# Designing an antibody against an archaeal ferredoxin

The target is a protein from Thermoproteota annotated as a 4Fe-4S ferredoxin, and the sequence used here may be one domain of it. The site combines a glutamate-rich helix, the loop that follows it, and nearby strands joined by a turn.

Target sequence: MTCEHFHAYKRLTETNVASKLMRETRRVLIYGACVRDEYPEIYESFSQGRTPLAVCLESEHFNVVALKVASMFARVNLEEVVVLTVDGSPHCVGLHHAVEEAAKVSGKDVMIRHVVIEEGSPIEVSNQAVKTARYLSRVERLMKKNL

The binder is an antibody Fv with a heavy chain (HC) and a light chain (LC).

Starting design: VH: QVQLQESGPGLVKPSETLSLTCTVSGGSITILLAAWGWIRQPPGKGLEWIGSIYFSGVAYYNPSLKSRVTISVDTSKNQFSLKMNSMTAADTAVYYCARRTWLLAESLGNRLVNVFDYWGQGTLVTVSS VL: QSALTQPPSVSGAPGQRVAISCTGSSANTKYGFYVHWYQQLPRTAPKLLIYGNSDRPSGVPDRFSGSQSGTSASLVITGLQPEDEADYFCQSDIDYRARAVFGTGTKVTVL

Predicted structure:
Amino acid sequence: MTCEHFHAYKRLTETNVASKLMRETRRVLIYGACVRDEYPEIYESFSQGRTPLAVCLESEHFNVVALKVASMFARVNLEEVVVLTVDGSPHCVGLHHAVEEAAKVSGKDVMIRHVVIEEGSPIEVSNQAVKTARYLSRVERLMKKNL
Amino acid sequence: QVQLQESGPGLVKPSETLSLTCTVSGGSITILLAAWGWIRQPPGKGLEWIGSIYFSGVAYYNPSLKSRVTISVDTSKNQFSLKMNSMTAADTAVYYCARRTWLLAESLGNRLVNVFDYWGQGTLVTVSS
Amino acid sequence: QSALTQPPSVSGAPGQRVAISCTGSSANTKYGFYVHWYQQLPRTAPKLLIYGNSDRPSGVPDRFSGSQSGTSASLVITGLQPEDEADYFCQSDIDYRARAVFGTGTKVTVL
Repeated sequence: MTCEHFHAYKRLTETNVASKLMRETRRVLIYGACVRDEYPEIYESFSQGRTPLAVCLESEHFNVVALKVASMFARVNLEEVVVLTVDGSPHCVGLHHAVEEAAKVSGKDVMIRHVVIEEGSPIEVSNQAVKTARYLSRVERLMKKNL
Repeated sequence: QVQLQESGPGLVKPSETLSLTCTVSGGSITILLAAWGWIRQPPGKGLEWIGSIYFSGVAYYNPSLKSRVTISVDTSKNQFSLKMNSMTAADTAVYYCARRTWLLAESLGNRLVNVFDYWGQGTLVTVSS
Repeated sequence: QSALTQPPSVSGAPGQRVAISCTGSSANTKYGFYVHWYQQLPRTAPKLLIYGNSDRPSGVPDRFSGSQSGTSASLVITGLQPEDEADYFCQSDIDYRARAVFGTGTKVTVL
């Protein structure tokens, strides 16, 4: 995976997440930069009507990204956040989880949608799937249950 | 419920430009996860996708037609339009506008699939000298 | 842009079963083959009938069913009725770029 064009995108870590634009639009797409590089048509579809904010966890420190997400939830009454990543990419589960955690910590009622791209096809996953992916023992039990 | 209606001339001379407009009612052209498309059907033949546009103005075209097609959107009028240059007799067809959207396919483990869920009634465009 | 292949016509008597195939090339199936079906009644616009190979929109009777295997998809109509006489088109996308490709179309005739 590459973040070839990441520097040309509007980046989460370099955006004033409490700006007037953010407060007015209240809909955000947080996406891995590789989504836009590899699947520009899927990116375009999901960016419509949302403020798209790029993340590249190969080149950015996760703690800075997570802090920015938390700050955004704390300071803006968001209506919706969509998280869009390439499935199996480095830190994709971490990004999905960081958004869920930011919403929990803020105590705000925000609609969060998780979408992963598996071999060119977007799949909507539940917050429970995101949570389960943090716990290898739960994943192992699910694998044995379905064998 | 969303309704689409095509409007424009039914007759175009060879080498001239076709101009069609689709008016969206019962919903906003700025609806999330939607693209607005043009599809044509020559008499007695199948359907051919011409192109689609997002309300942002970003458009995607059938590569075989891209050199002579322009799709545009006017969000203030809730409309999108097709211009097709250099029309020939082979371009005689019924032209449909349609909404394209992602639907959740539960049978595919919540895979999102991209379909044309609402269509206009179509308008016949004849290219004749 | 290569069309999906369908038989030009099929026919059946009322109450019978008909099946319509939709076959893609390697380009159509490289990143998965997810097929949607449209019904076009005479002199009307196409209507979404089946999506994601087998899912039915609300309001579509369960006598319409879809399946997919390999590079081929199938639409099956059971209990064929006179109002099912129409043209049927399959549709998928070429790869992940969401470029729509339609099938060549199948006319269903009710005898």

Numbering is sequential along each chain rather than by an antibody scheme, and residues without an HC or LC label belong to the target. All structures and binding effects here are computed predictions, not measurements. Each trial mutates the best design so far, called the reference, and is compared with it.

## Trial 1: HC N110K

The HC N110K variant is predicted to lose much of its affinity for the target. HC Asn110, in CDR-H3, makes a backbone-to-backbone hydrogen bond with Glu124. Lysine keeps this bond but forms no salt bridge with the glutamate. Elsewhere, HC Ser56 gains a hydrogen bond to Glu44, and LC Arg97 stops packing against Glu41. These modest shifts do not explain so large a loss. The reference stays.

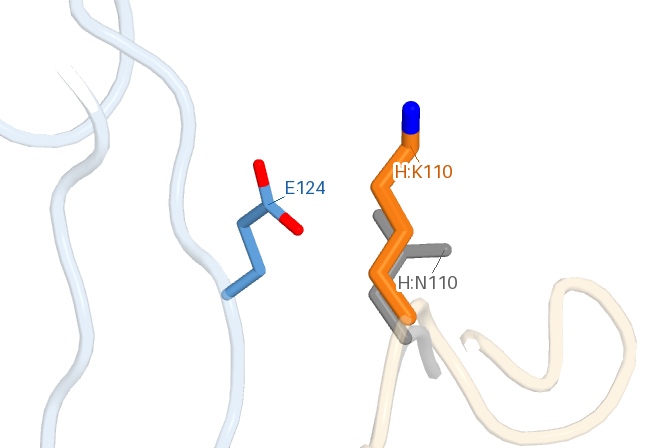
HC N110K beside Glu124, with the old side chain gray, the new one orange and target residues blue. Throughout, dashed lines are the polar contacts of just the one model drawn; the description keeps to bonds found in a majority of the models.

## Trial 2: HC F55Y/N110H

After HC F55Y/N110H, the binder is expected to hold the target far more loosely than the reference does. In CDR-H2, HC Phe55 rests against Gln48 and Gly49. Tyrosine keeps the Gln48 contact and hydrogen-bonds to the Gly49 backbone, while HC His110 preserves the backbone bond to Glu124. Neither change accounts for the drop. Having been altered in two heavy losses, HC Asn110 is a suspect, though this pair cannot isolate it. Both mutations are dropped.

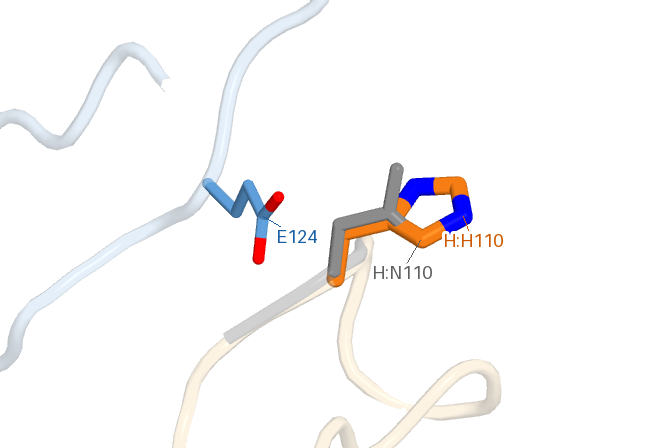
HC N110H beside Glu124.

## Trial 3: HC R111Y/L112H

For HC R111Y/L112H, the modelled binding is far weaker than that of the reference. The variant has no reliable bound arrangement, so only the original contacts can guide us. In CDR-H3, HC Arg111 forms a salt bridge with Glu118, hydrogen-bonds to Ser121 and lies against Ile123. HC Leu112 sits among Phe46, Val115 and Pro122, pairing its backbone with Pro122. Tyrosine removes the positive charge, and histidine brings polarity to a hydrophobic patch. Either could be costly, and neither is kept.

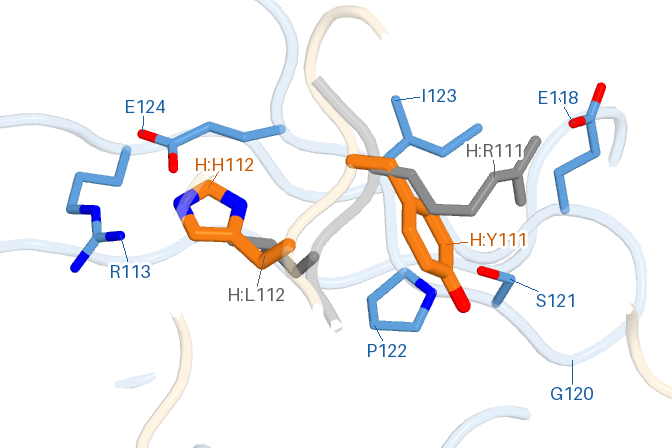
HC R111Y/L112H laid onto the earlier design's pose, near Arg113, Glu118, Ser121, Pro122 and Ile123.

## Trial 4: HC L33Y

Introducing HC L33Y increases the predicted affinity for the target. HC Leu33, in CDR-H1, packs only against Phe46. Tyrosine retains that contact and reaches Arg50 and Arg113, packing and hydrogen-bonding with both. LC Tyr96 also picks up Ile42. The likely advantage is a polar tip that can engage the arginines, which leucine lacks. This variant becomes the reference.

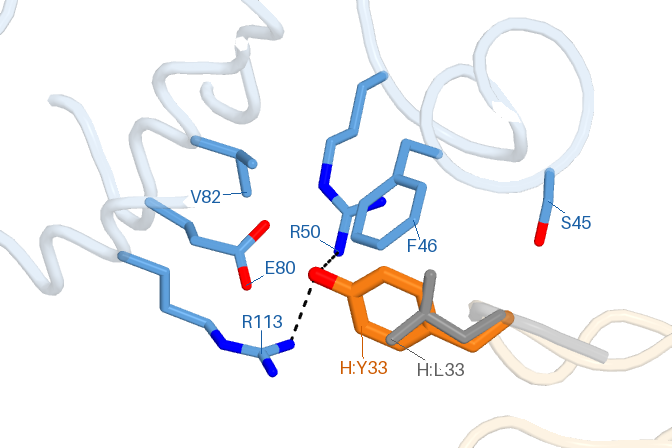
HC L33Y among Phe46, Arg50 and Arg113.

## Trial 5: HC L32I and LC Y96H

The HC L32I/LC Y96H variant is predicted to keep roughly the affinity of the reference. HC Leu32, in CDR-H1, lies against Arg27, Gly49 and Arg50, which isoleucine only grazes. In CDR-L3, LC Tyr96 contacts Tyr39, Ile42 and Gly120, whereas histidine retains just Tyr39. Losing this packing at no evident cost suggests that it contributes little. The reference is unchanged.

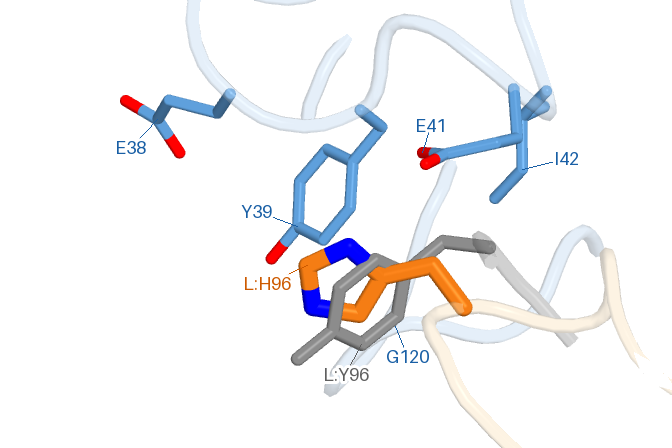
LC Y96H near Tyr39, Ile42 and Gly120.

## Trial 6: HC S56Q and LC R97Q

After HC S56Q/LC R97Q, the binder is modelled to hold the target more loosely than the reference does. HC Ser56, in CDR-H2, hydrogen-bonds to Gln48 through both backbone and side chain; the longer glutamine merely brushes that loop. LC Arg97, in CDR-L3, lightly touches Glu41, while its replacement skims Pro122. Removing a positive charge near the acidic helix may hurt, but the two effects cannot be separated. The pair is discarded.

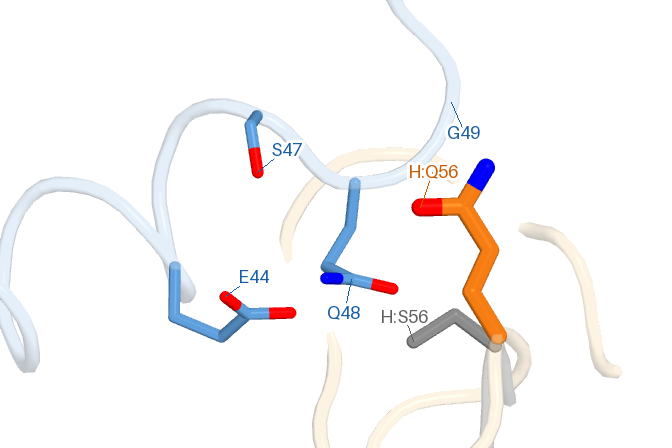
HC S56Q near Glu44, Ser47, Gln48 and Gly49.

## Trial 7: LC A98L

For LC A98L, the computed binding is stronger than that of the reference. Alanine and leucine at this CDR-L3 position both pack against Glu41, but the neighbouring LC Arg97 now forms a salt bridge with it. The larger side chain may cover more of the glutamate and help orient the arginine. The gain comes although HC Leu104 leaves Glu124 and LC Tyr96 leaves Ile42. LC A98L joins the reference.

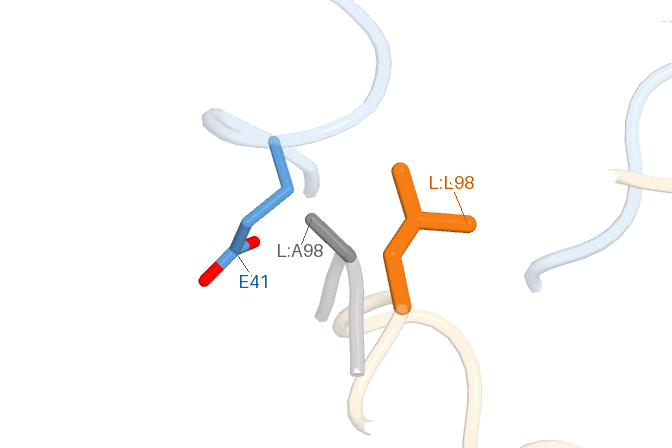
LC A98L beside Glu41.

## Trial 8: HC Y33E/Y60H

Introducing HC Y33E/Y60H raises the predicted affinity. HC Glu33 still packs against Phe46 and Arg50, and it replaces the tyrosine's hydrogen bonds with salt bridges to Arg50 and Arg113. In CDR-H2, HC Tyr60 has no stable target contact in the reference, and histidine only grazes Glu41 and Glu44. HC Ser56 loses its backbone bond to Gln48. Placing a carboxylate by two arginines is the more plausible source of the gain, although the histidine may contribute. Both mutations enter the reference.

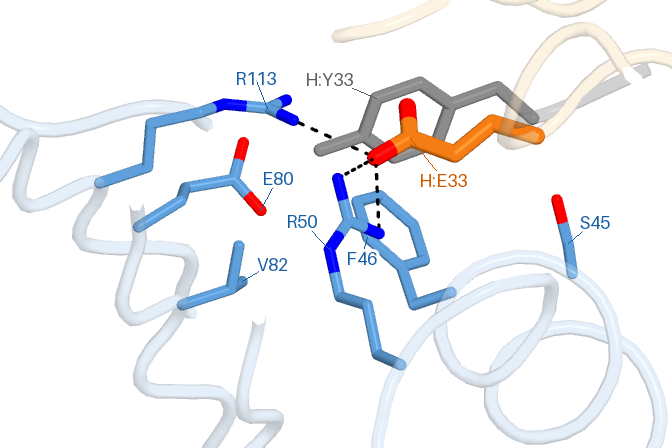
HC Y33E among Phe46, Arg50 and Arg113.

## Trial 9: HC Y54T and LC Y96S

The HC Y54T/LC Y96S variant is expected to retain about the affinity of the reference. HC Tyr54, in CDR-H2, covers Glu44, Ser45 and Gln48, while threonine reaches only Gln48. LC Ser96 keeps the tyrosine's contacts with Tyr39 and Gly120.

Elsewhere, the backbones of HC Ala34 and HC Phe55 gain hydrogen bonds to Gln48 as HC Ser56 loses its own. HC Leu104 regains Glu124, while packing disappears between HC Glu33 and Arg50 and between HC Leu112 and Val115. These changes may offset one another. The reference stands.

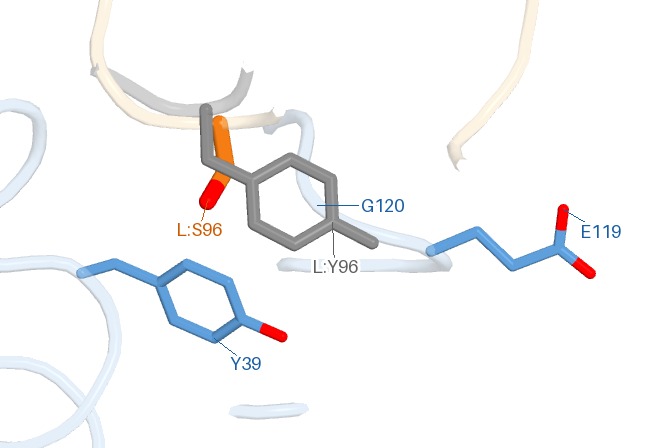
LC Y96S near Tyr39, Glu119 and Gly120.

## Trial 10: LC Y31W

After LC Y31W, the binder is predicted to hold the target about as tightly as the reference does. LC Tyr31, in CDR-L1, makes only glancing contact with Glu119, as does tryptophan. The larger ring apparently finds no further surface to cover, and it is not adopted.

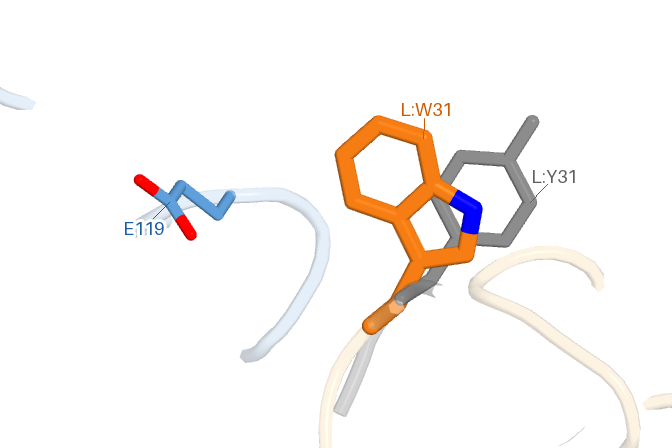
LC Y31W near Glu119.

## Trial 11: HC L32G

For HC L32G, the modelled binding is about as strong as that of the reference. Glycine gives up the leucine's packing against Arg27 and Gly49, leaving a faint contact with Gln48. Since the whole side chain can go, that packing seems to add little. The reference keeps leucine.

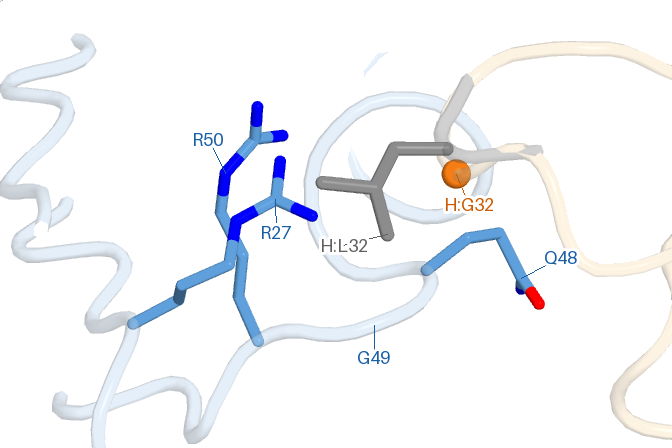
HC L32G near Arg27, Gln48, Gly49 and Arg50.

## Trial 12: HC E33L

Introducing HC E33L decreases the predicted affinity. Restoring the original leucine preserves contact with Phe46 but removes the packing on Arg50 and the salt bridges to Arg50 and Arg113. This single mutation shows that glutamate is favored over leucine, probably because it engages the arginines. It does not compare glutamate with tyrosine. HC Glu33 stays.

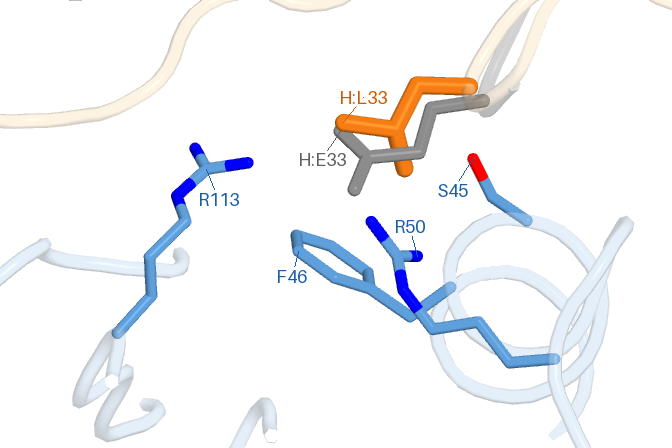
HC E33L among Phe46, Arg50 and Arg113.

## Trial 13: HC S56I

The HC S56I variant is predicted to roughly match the affinity of the reference. Isoleucine trades the serine's hydrogen bond to Gln48 for packing on the same residue, and HC Leu104 regains Glu124. The hydrogen bond thus seems replaceable. This casts some suspicion on LC R97Q in trial 6, although glutamine and isoleucine need not behave alike. Serine is retained.

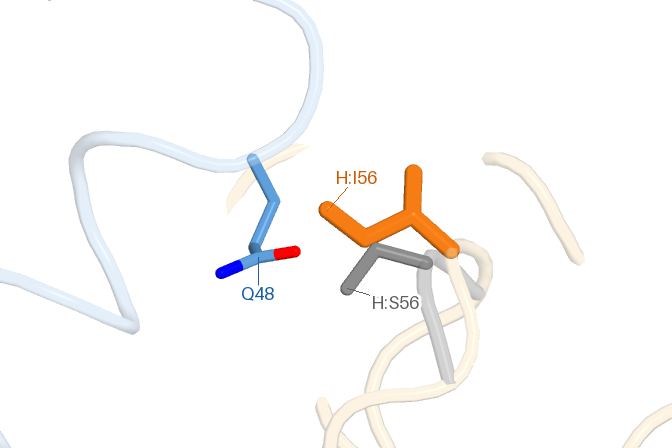
HC S56I beside Gln48.

## Trial 14: HC L32N

After HC L32N, the binder is expected to grip the target about as firmly as the reference does. In place of the leucine's packing on Arg27 and Gly49, asparagine lightly touches these residues, Gln48 and Arg50. Like isoleucine and glycine, it suggests a position with little preference for size or polarity. Nothing is carried forward.

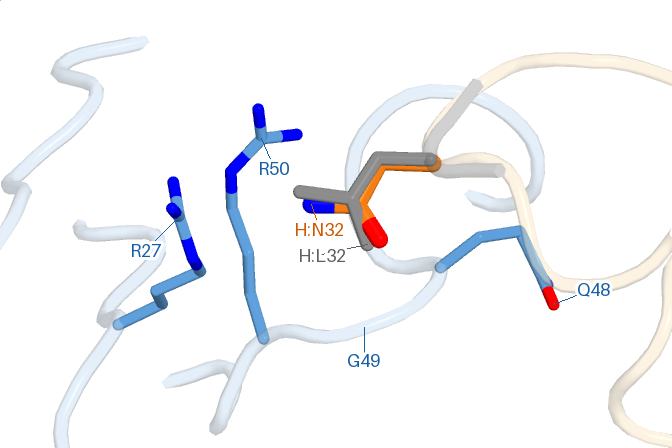
HC L32N near Arg27, Gln48, Gly49 and Arg50.

## Trial 15: LC Y96H

For LC Y96H alone, the computed binding is about equal to that of the reference. Histidine takes over the tyrosine's contacts with Tyr39 and Gly120, and HC Arg111 adds a hydrogen bond to the Glu118 backbone without evident benefit. Together with the serine of trial 9, this suggests that a large ring is optional here. The reference stays.

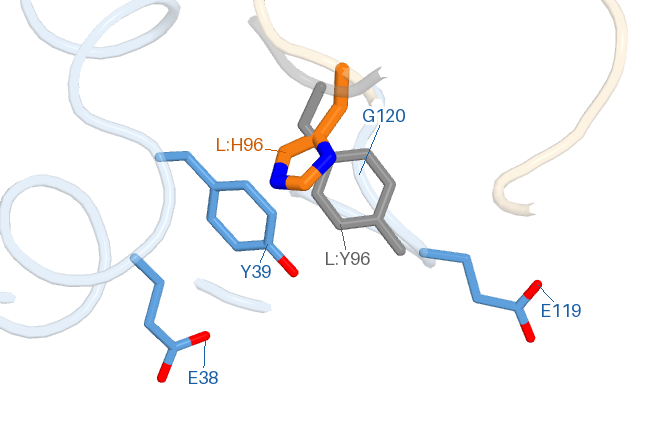
LC Y96H near Tyr39, Glu119 and Gly120.

## Trial 16: LC Y31E

Introducing LC Y31E leaves the predicted affinity essentially unchanged. Glutamate, like tyrosine, scarcely reaches Glu119. Two nearby carboxylates could repel, but this position is probably too peripheral for that to matter. The mutation is not kept.

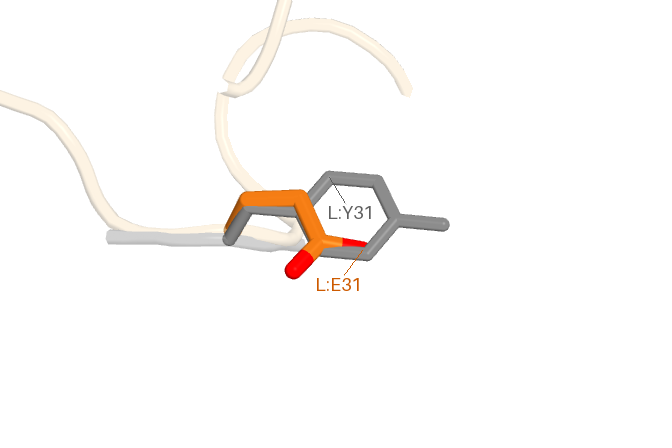
LC Y31E, with no target residue close enough to be drawn.

## Trial 17: HC Y54D

The HC Y54D variant is predicted to lose affinity for the target. Aspartate keeps the tyrosine's contact with Gln48 but gives up Glu44 and Ser45. Packing is also lost between HC Glu33 and Arg50 and between HC Leu112 and Val115. The threonine variant of trial 9 sheds these same contacts at no net cost, so a negative charge near Glu44 is a likelier culprit. That variant also gains backbone bonds and carries a second mutation, which keeps the inference tentative. HC Tyr54 remains.

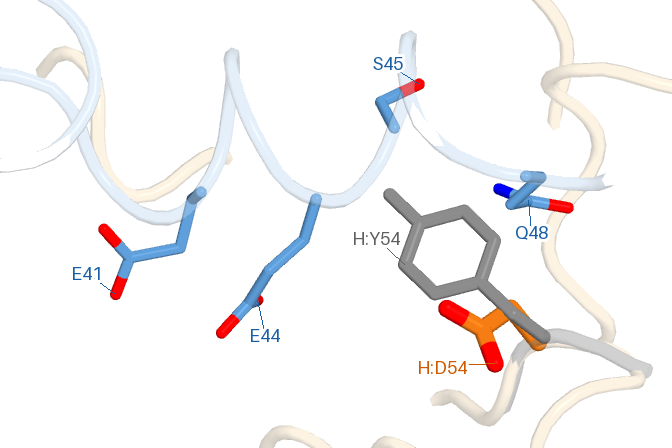
HC Y54D near Glu41, Glu44, Ser45 and Gln48.

## What this target wants from a binder

The best design comes from trial 8 and carries HC L33E/Y60H and LC A98L. It is predicted to bind far more strongly than the starting design, with a confidently modelled interface.

Final design: VH: QVQLQESGPGLVKPSETLSLTCTVSGGSITILEAAWGWIRQPPGKGLEWIGSIYFSGVAHYNPSLKSRVTISVDTSKNQFSLKMNSMTAADTAVYYCARRTWLLAESLGNRLVNVFDYWGQGTLVTVSS VL: QSALTQPPSVSGAPGQRVAISCTGSSANTKYGFYVHWYQQLPRTAPKLLIYGNSDRPSGVPDRFSGSQSGTSASLVITGLQPEDEADYFCQSDIDYRLRAVFGTGTKVTVL

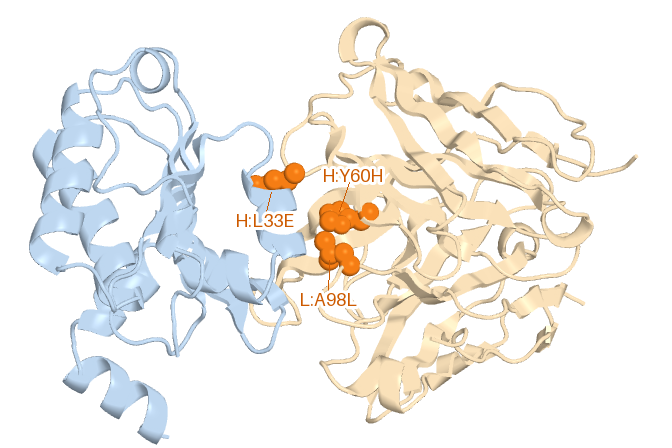
The whole final complex, with the target pale blue, the binder pale orange and side chains that differ from the start as orange spheres.

The predictions favor matching charge locally. HC position 33 needs a polar side chain that reaches past Phe46 to Arg50 and Arg113, and glutamate fills that role in the best design. At the acidic helix, they favor leucine over alanine at LC position 98, with LC Arg97 pairing with Glu41. HC Tyr54 covers the helix, and HC His60 is retained without evidence of a benefit of its own.

They also favor preserving CDR-H3. HC Asn110 pairs its backbone with Glu124, HC Arg111 supplies a positive charge for Glu118, and HC Leu112 gives Phe46, Val115 and Pro122 a hydrophobic partner. HC Trp102, never mutated, contacts Ser45, Phe46 and Pro122.

HC position 32 and LC positions 31 and 96 tolerate varied side chains without predicted gain, and HC position 56 accepts serine or isoleucine. The changes to avoid are leucine at HC position 33, aspartate at HC position 54, the HC S56Q/LC R97Q pair, and replacements at HC positions 110 to 112, where every variant tried has a large predicted loss.